Designing a minibinder for a DUF4298 domain protein

A phenylalanine sits amid glutamates on a helical face of our target, a DUF4298 domain-containing protein from Chloroflexota. Facing it is a helical minibinder of 73 residues. Every structure and every change in binding here is computed, and none is measured.

Target sequence: MLKVQIKEEYADILDPLQESVDEALHRYALEKVQTRILELEQRAQDWEERYGCSYDLFAYRTATDEEYVKQLDASAATQQWEGDLISWEFDTEALREWRRHLQKLLIK

Starting binder: SEEEFVKKAGEMMEEIAKEAKNLTLEELEVKSEEEKVEFRQLIFASGLDIELGMAYYKAFVFFLKGLIEKKKQ

Computed backbone of the complex, before any changes:
């Protein structure tokens, strides 16, 4: 259990104090997690629109399909695909992590 | 904080570089995938914003690729 100090002026406003603080923190954490998930979902959608497939398929094709890689290299719109693959991997795993946080906040 | 993240990330990279000298190419490739997971967890635990975390992760992945390419030489 973590301990934090709260200014005395809040104690008069937040009565009963413990329950009020717990509710405020829970609401703030939910808002933050939901905002982060929405941002990552939009980023995932943008990747799918750019490459026309899921992350899993993109990662598989770029690892195994030489003709696909040649097509990506040949276009100015997709020649940055290796950096994009890394960025897309990060976004995919971040989305999983933040969804896990949401599940924890919803479990009593 | 970002300062604590940078210190821990640097220590992690130094240790990986040391260990890489004693690993085969195949062992280093497996190690690299494991270290990517650990680095992402360090980013998430450090509370970095998404764009900054992504930038650090990309740099780390290129660091690992550099180690692998050196091993192939």
């Amino acid at each position: 259990m973590l301990k934090v100090q709260i200014k005395e002026e809040y104690a008069d406003i937040l009565d009963p104090l413990q329950e009020s603080v717990d509710e405020a923190l829970h609401r703030y954490a939910l808002e933050k997690v939901q905002t982060r998930i929405l941002e990552l979902e939009q980023r995932a959608q943008d990747w799918e629109e750019r490459y026309g497939c899921s992350y899993d398929l993109f990662a598989y094709r770029t690892a195994t399909d030489e003709e696909y890689v040649k097509q990506l290299d040949a276009s100015a719109a997709t020649q940055q695909w290796e950096g994009d693959l890394i960025s897309w991997e990060f976004d995919t795993e971040a989305l999983r992590e933040w969804r896990r946080h949401l599940q924890k906040l919803l479990i009593k | 904080s970002e300062e604590e993240f940078v210190k821990k990330a640097g220590e992690m990279m130094e240790e990986i570089a040391k260990e890489a000298k004693n690993l085969t190419l195949e062992e280093l490739e497996v190690k690299s995938e494991e270290e990517k997971v650990e680095f992402r967890q360090l980013i998430f635990a450090s509370g970095l914003d998404i764009e900054l975390g992504m930038a650090y992760y990309k740099a780390f992945v290129f660091f690992l690729k550099g180690l692998i390419e050196k091993k192939k030489q």

That phenylalanine is target F90. The binder surrounds it with R40, I43 and F44 from its second helix and M54 and Y57 from its third. Farther along the third helix, binder K58, V61 and F62 meet target I86, while binder K36 and K65 form salt bridges with target E89 and E82, respectively. Each variant is made from the working design, the best so far, and judged against it. Mutations always refer to the binder.

Would K58→H compromise the binder's predicted hold? Result: yes, severely, and the variant cannot be placed reliably on the target. The lysine lies against target G83 and I86 and hydrogen-bonds to S87. A shorter, stiffer histidine probably cannot follow the same path across this helix.

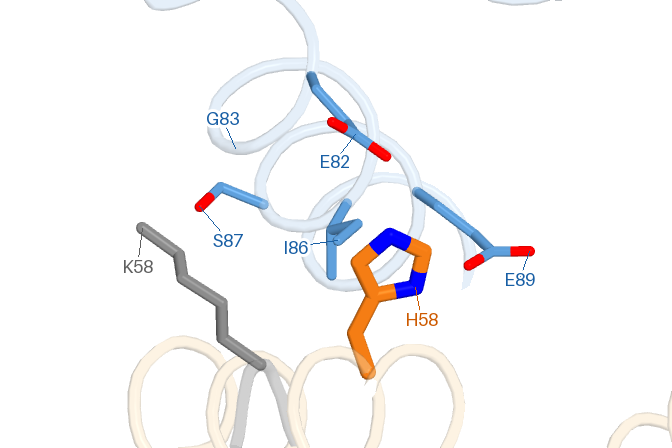
K58→H overlaid on the earlier pose near target G83, I86 and S87, with the old side chain gray, the new one orange and target residues blue. These views use one predicted model apiece and draw its polar contacts as dashes; the text counts only contacts that most of the models share.

Weaker or stronger in the model: the binder with E51→F? Result: much weaker, with no dependable binding arrangement. The glutamate, on the third helix, only grazes target R43, so lost contacts explain little. Perhaps a bulky ring has no room here, or the negative charge helps near the arginine.

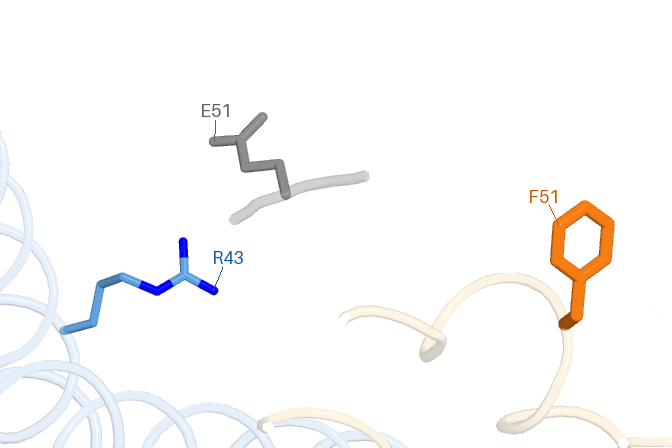
E51→F overlaid on the earlier pose beside target R43.

Is it true, as a colleague thinks, that R40→K is predicted to bind more poorly? Result: yes, far more poorly. The arginine rests against target F90 and E93. Lysine forms salt bridges with target E89 and E93 but leaves F90, the binder shifts, and binder K36 loses its bridge to E89. Charge alone seems insufficient; arginine's longer reach and flat end may suit the aromatic ring.

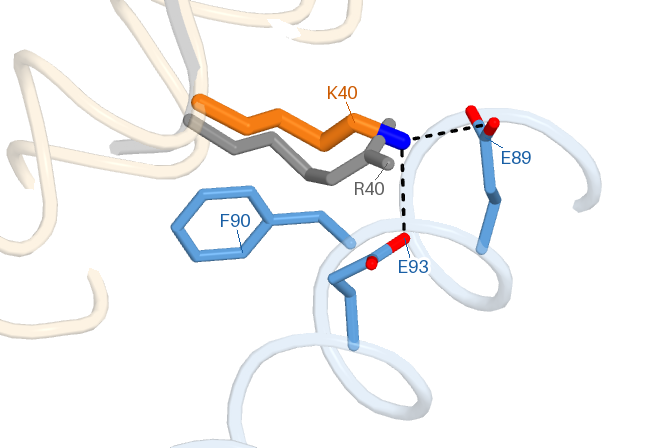
R40→K with target E89, F90 and E93.

Is F44→M with L48→V and Y57→H a predicted upgrade? Result: no, a steep downgrade, leaving the binder's placement uncertain. Binder F44 covers target F90, A94 and E97, and the loop residue L48 brushes target R36. Binder Y57 lies across target I86, E89 and F90 and hydrogen-bonds to E89. Replacing both large rings could strip the cover from F90, though we cannot single out a mutation.

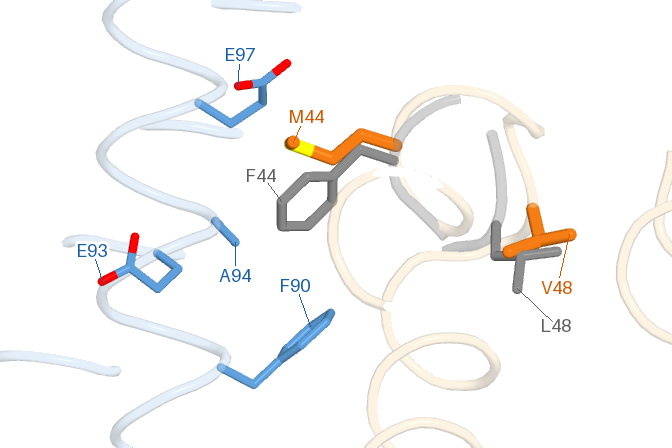
F44→M and L48→V overlaid on the earlier pose near target F90, E93, A94 and E97.

Say we introduce F62→Y. Gain, loss or no real change in computed binding? Result: no real change, so we keep phenylalanine. Either ring sits against target I86, and the added hydroxyl finds no partner on the target. Binder I50 loses touch with target R43 at no evident cost.

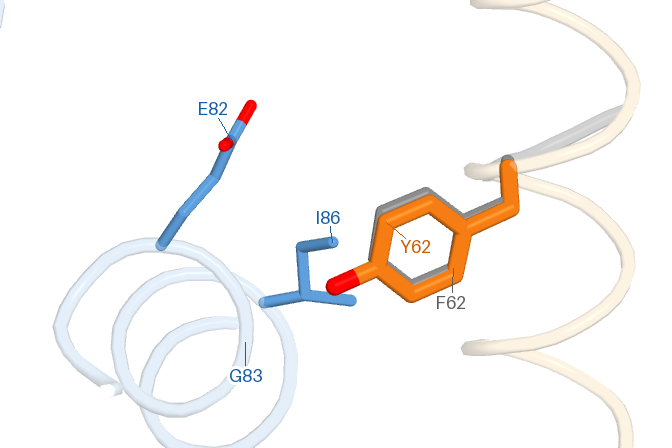
F62→Y with target E82, G83 and I86.

In which direction does M54→E push predicted binding? Result: sharply downward, and no convincing complex emerges. The methionine lies against target S87 and F90. Glutamate would bring a negative charge into this sheltered spot, near target D91, where burial and repulsion could both be costly.

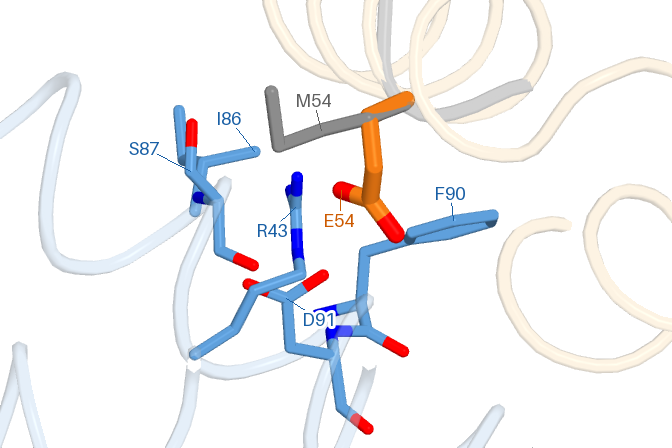
M54→E overlaid on the earlier pose among target R43, I86, S87, F90 and D91.

Would M54→S loosen the modelled grip? Result: no, it tightens greatly, and this variant becomes the working design. Serine gives up the contact with target S87 but still touches F90, and binder F62 now reaches target G83. A small, uncharged side chain may let the third helix settle more snugly than either methionine or glutamate allows.

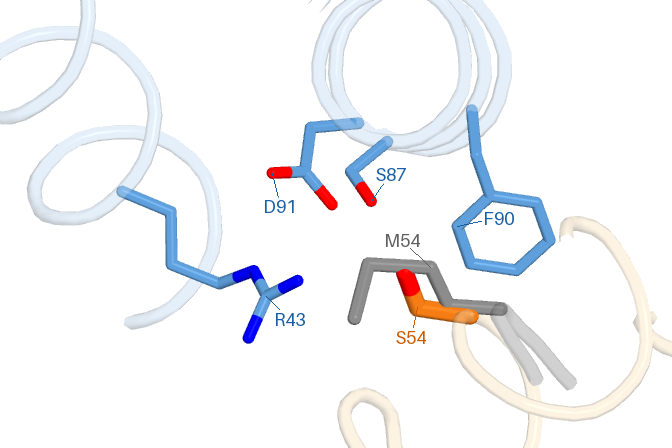
M54→S with target R43, S87, F90 and D91.

Weaker or stronger by prediction: E11→K with F44→W and E51→A? Result: far weaker, with no trustworthy placement. Binder E11, on the first helix, has no lasting contact with the target, and E51 merely skims target R43. Binder F44 now lies against target F90, E93, A94 and E97. Enlarging that ring is the most direct change to the interface, but these contacts cannot tell us which mutation does the harm.

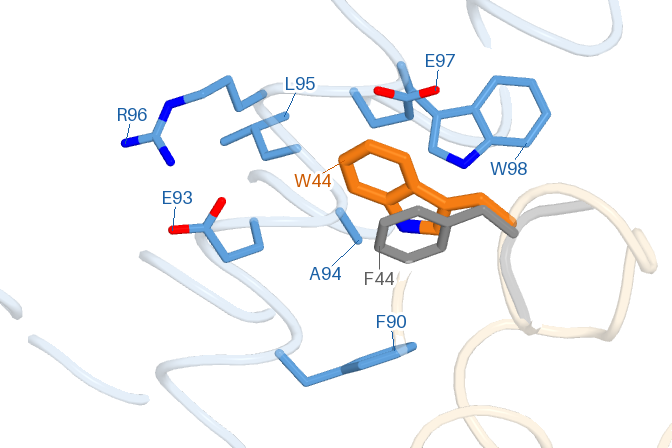
F44→W overlaid on the earlier pose near target F90, E93, A94, E97 and W98.

Our colleague expects F44→W alone to lower computed binding. Is that so? Result: no, it is comparable, and the working design stands. Tryptophan keeps target E93, A94 and E97 but leaves F90. Binder R40 loses a salt bridge it has in the working design with target E89, and binder E33 comes close to that like-charged residue. Tryptophan is tolerated, so it does not by itself explain the previous loss.

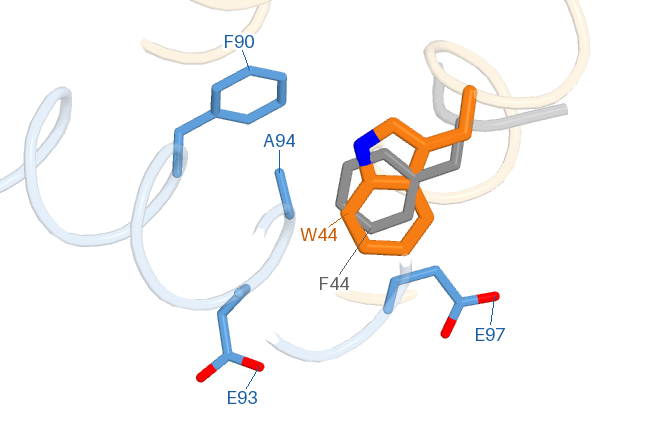
F44→W with target F90, E93, A94 and E97.

Does the model count F44→Y with E51→D and Y57→F as an upgrade? Result: no, a downgrade. Binder Y44 adds a hydrogen bond to the backbone of target A94 while leaving E93, and binder D51 forms a salt bridge with target R43. Binder F57 keeps the tyrosine's nonpolar contacts but cannot hydrogen-bond to target E89, and binder F62 leaves target G83. The new polar links apparently fail to repay the losses.

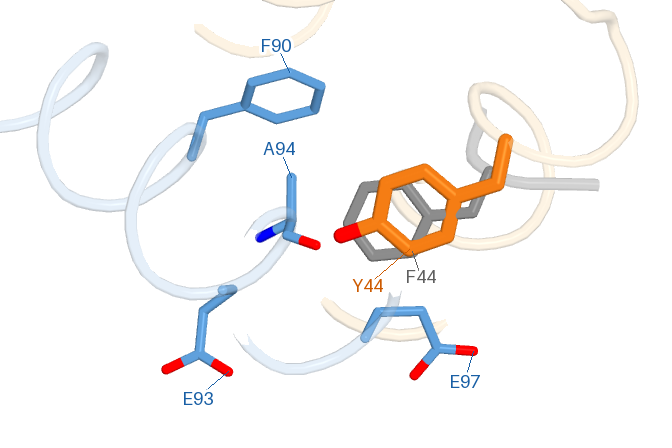
F44→Y with target F90, E93, A94 and E97.

Suppose we combine F44→M, I50→T and K58→N. Gain, loss or no real change in expected binding? Result: a large loss, and the model cannot settle on a complex. Binder I50 normally nestles among target R36, E39, L40 and R43, and threonine offers less nonpolar surface. The variant also gives up the ring beside target F90 and the long side chain along target I86. Any of these could contribute.

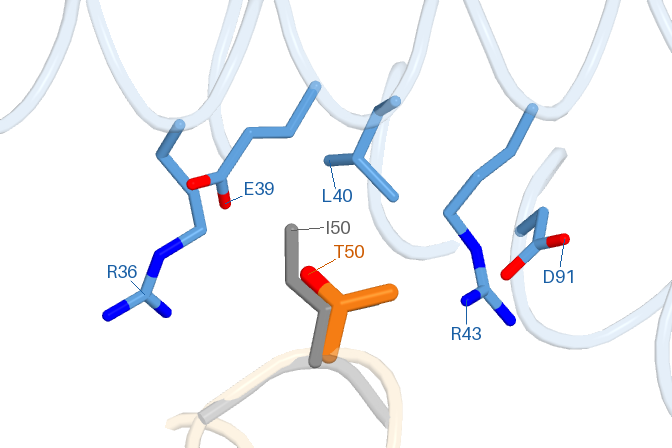
I50→T overlaid on the earlier pose among target R36, E39, L40, R43 and D91.

Which way does I50→Q move predicted binding? Result: far downward. Glutamine keeps target L40, reaches F90 and hydrogen-bonds to D91, but abandons R36, E39 and R43. The binder shifts, its K36 losing the bridge to target E89 and its F62 leaving target G83. Although charged residues line this niche, their carbon stems and the leucine seem to prefer a branched hydrocarbon.

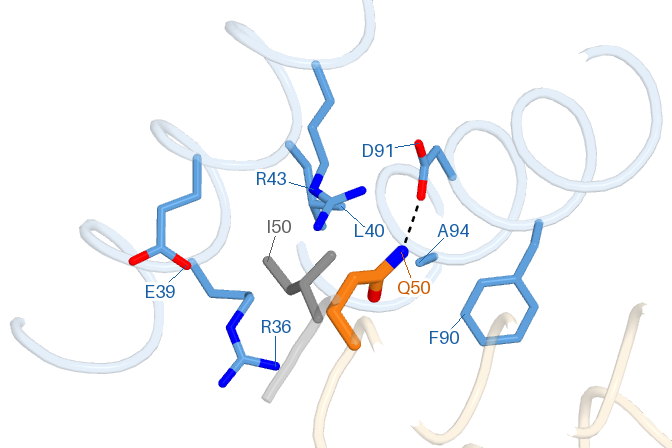
I50→Q with target R36, E39, L40, R43, F90 and D91.

Would F44→W with E51→A and F63→G compromise the computed hold? Result: no, it strengthens, and all three mutations enter the working design. The tryptophan now spans target R36, F90, A94 and W98 and hydrogen-bonds to E97. Binder A51 still only grazes target R43, and position 63, on the third helix, makes no steady contact before or after.

Elsewhere, binder R40 moves its salt bridge from target E89 to E97, and binder S54 hydrogen-bonds to target R43. In exchange, binder K58 loses its hydrogen bond to target S87, binder K65 loses its bridge to target E82, and binder E33 approaches target E89. Tryptophan alone is neutral, so the gain seems to need one or both companions. The earlier variant sharing W44 and A51 has K11 and F63, which suggests that positions away from the interface matter.

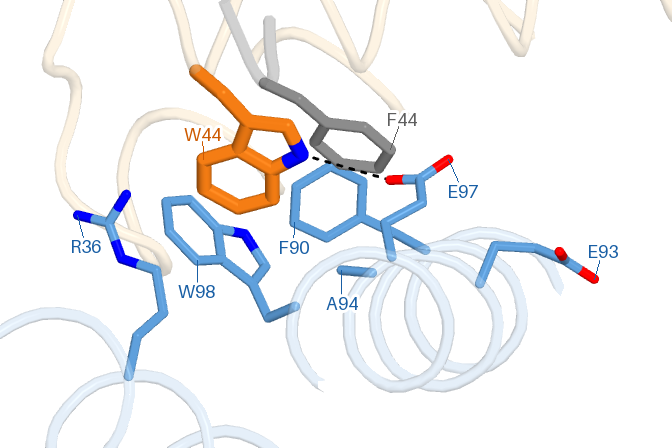
F44→W with target R36, F90, E93, A94, E97 and W98.

Weaker or stronger, as modelled: the binder with F39→L? Result: much weaker, without a reliable pose. Binder F39, on the second helix, has no persistent target contact, so the interface does not explain this. The ring may brace the binder's own fold.

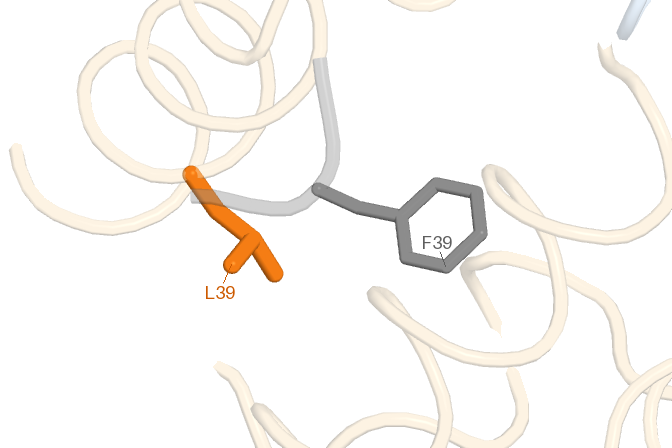
F39→L overlaid on the earlier pose, with no target residue near enough to draw.

Is our colleague justified in expecting poorer predicted binding from E35→A? Result: no, it is about the same, and we leave the glutamate in place. Neither side chain at this second-helix position steadily touches the target. Alanine suits a helix, and the charge appears dispensable.

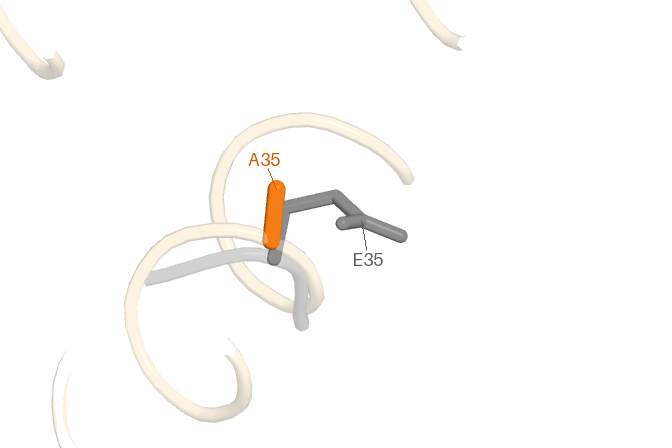
E35→A, with no target residue near enough to draw.

Is K21→E with W44→F and G47→N an upgrade in the model? Result: no, a major downgrade, with no well-defined complex. Binder K21, on the first helix, and G47, in the loop, make no regular target contacts. Phenylalanine works at position 44 in earlier designs, though it cannot make tryptophan's hydrogen bond to target E97. Reversing a charge or losing a flexible glycine could also disturb the binder, so the cause stays open.

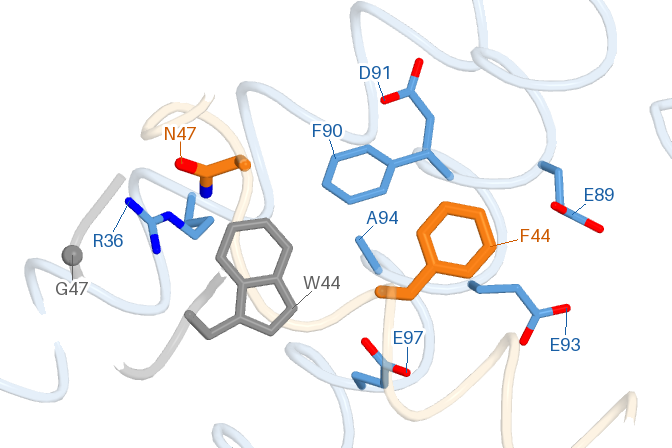
W44→F and G47→N overlaid on the earlier pose near target R36, F90, A94 and E97.

Say we make W44→Y, G47→N and G63→F. Gain, loss or no real change in predicted binding? Result: a loss. Tyrosine keeps target F90, A94 and the hydrogen bond to E97, but misses R36 and W98. Binder N47 hydrogen-bonds to target K32 and R36, while the restored F63 makes no steady contact. Binder K65 regains its bridge to target E82 but leaves I86. Added polar bonds again accompany a decline, perhaps because the smaller ring covers less, though no mutation is isolated.

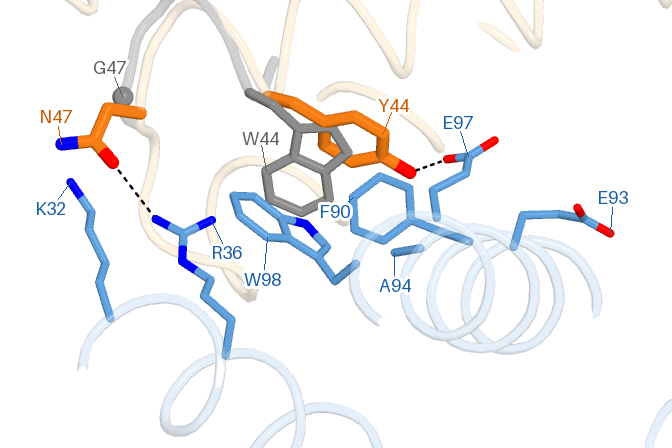
W44→Y and G47→N with target K32, R36, F90, A94, E97 and W98.

The best design overall carries F44→W, E51→A, M54→S and F63→G. It is predicted to bind far better than the starting binder, with a confidently modelled interface.

Final binder: SEEEFVKKAGEMMEEIAKEAKNLTLEELEVKSEEEKVEFRQLIWASGLDIALGSAYYKAFVFGLKGLIEKKKQ

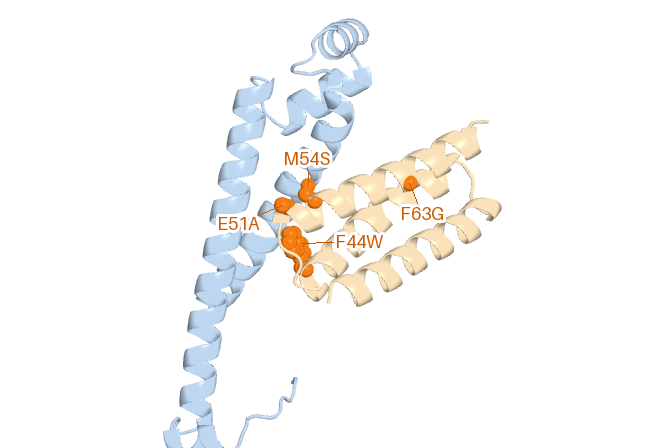
The final complex, with the target pale blue, the binder pale orange and side chains that differ from the start as orange spheres.

What does this target want? The predictions favor enclosing target F90 with binder R40, I43, a large aromatic at 44, Y57 and a small, uncharged residue at 54, where serine gives the clearest gain from a single mutation. Tryptophan at 44 extends the cover to target R36 and W98 when accompanied by A51 and G63. Binder position 50 calls for a branched hydrocarbon against target L40, while binder K58, V61, F62 and K65 cover target I86, with tyrosine also acceptable at 62. At the acidic rim, binder K36 and Y57 engage target E89, and binder R40 and W44 engage target E97.

The predictions argue against lysine at binder position 40, glutamine at 50, phenylalanine at 51, glutamate at 54 and histidine at 58. They also favor keeping binder F39, though it lies off the interface, and they discourage trading a close nonpolar fit for extra hydrogen bonds or salt bridges.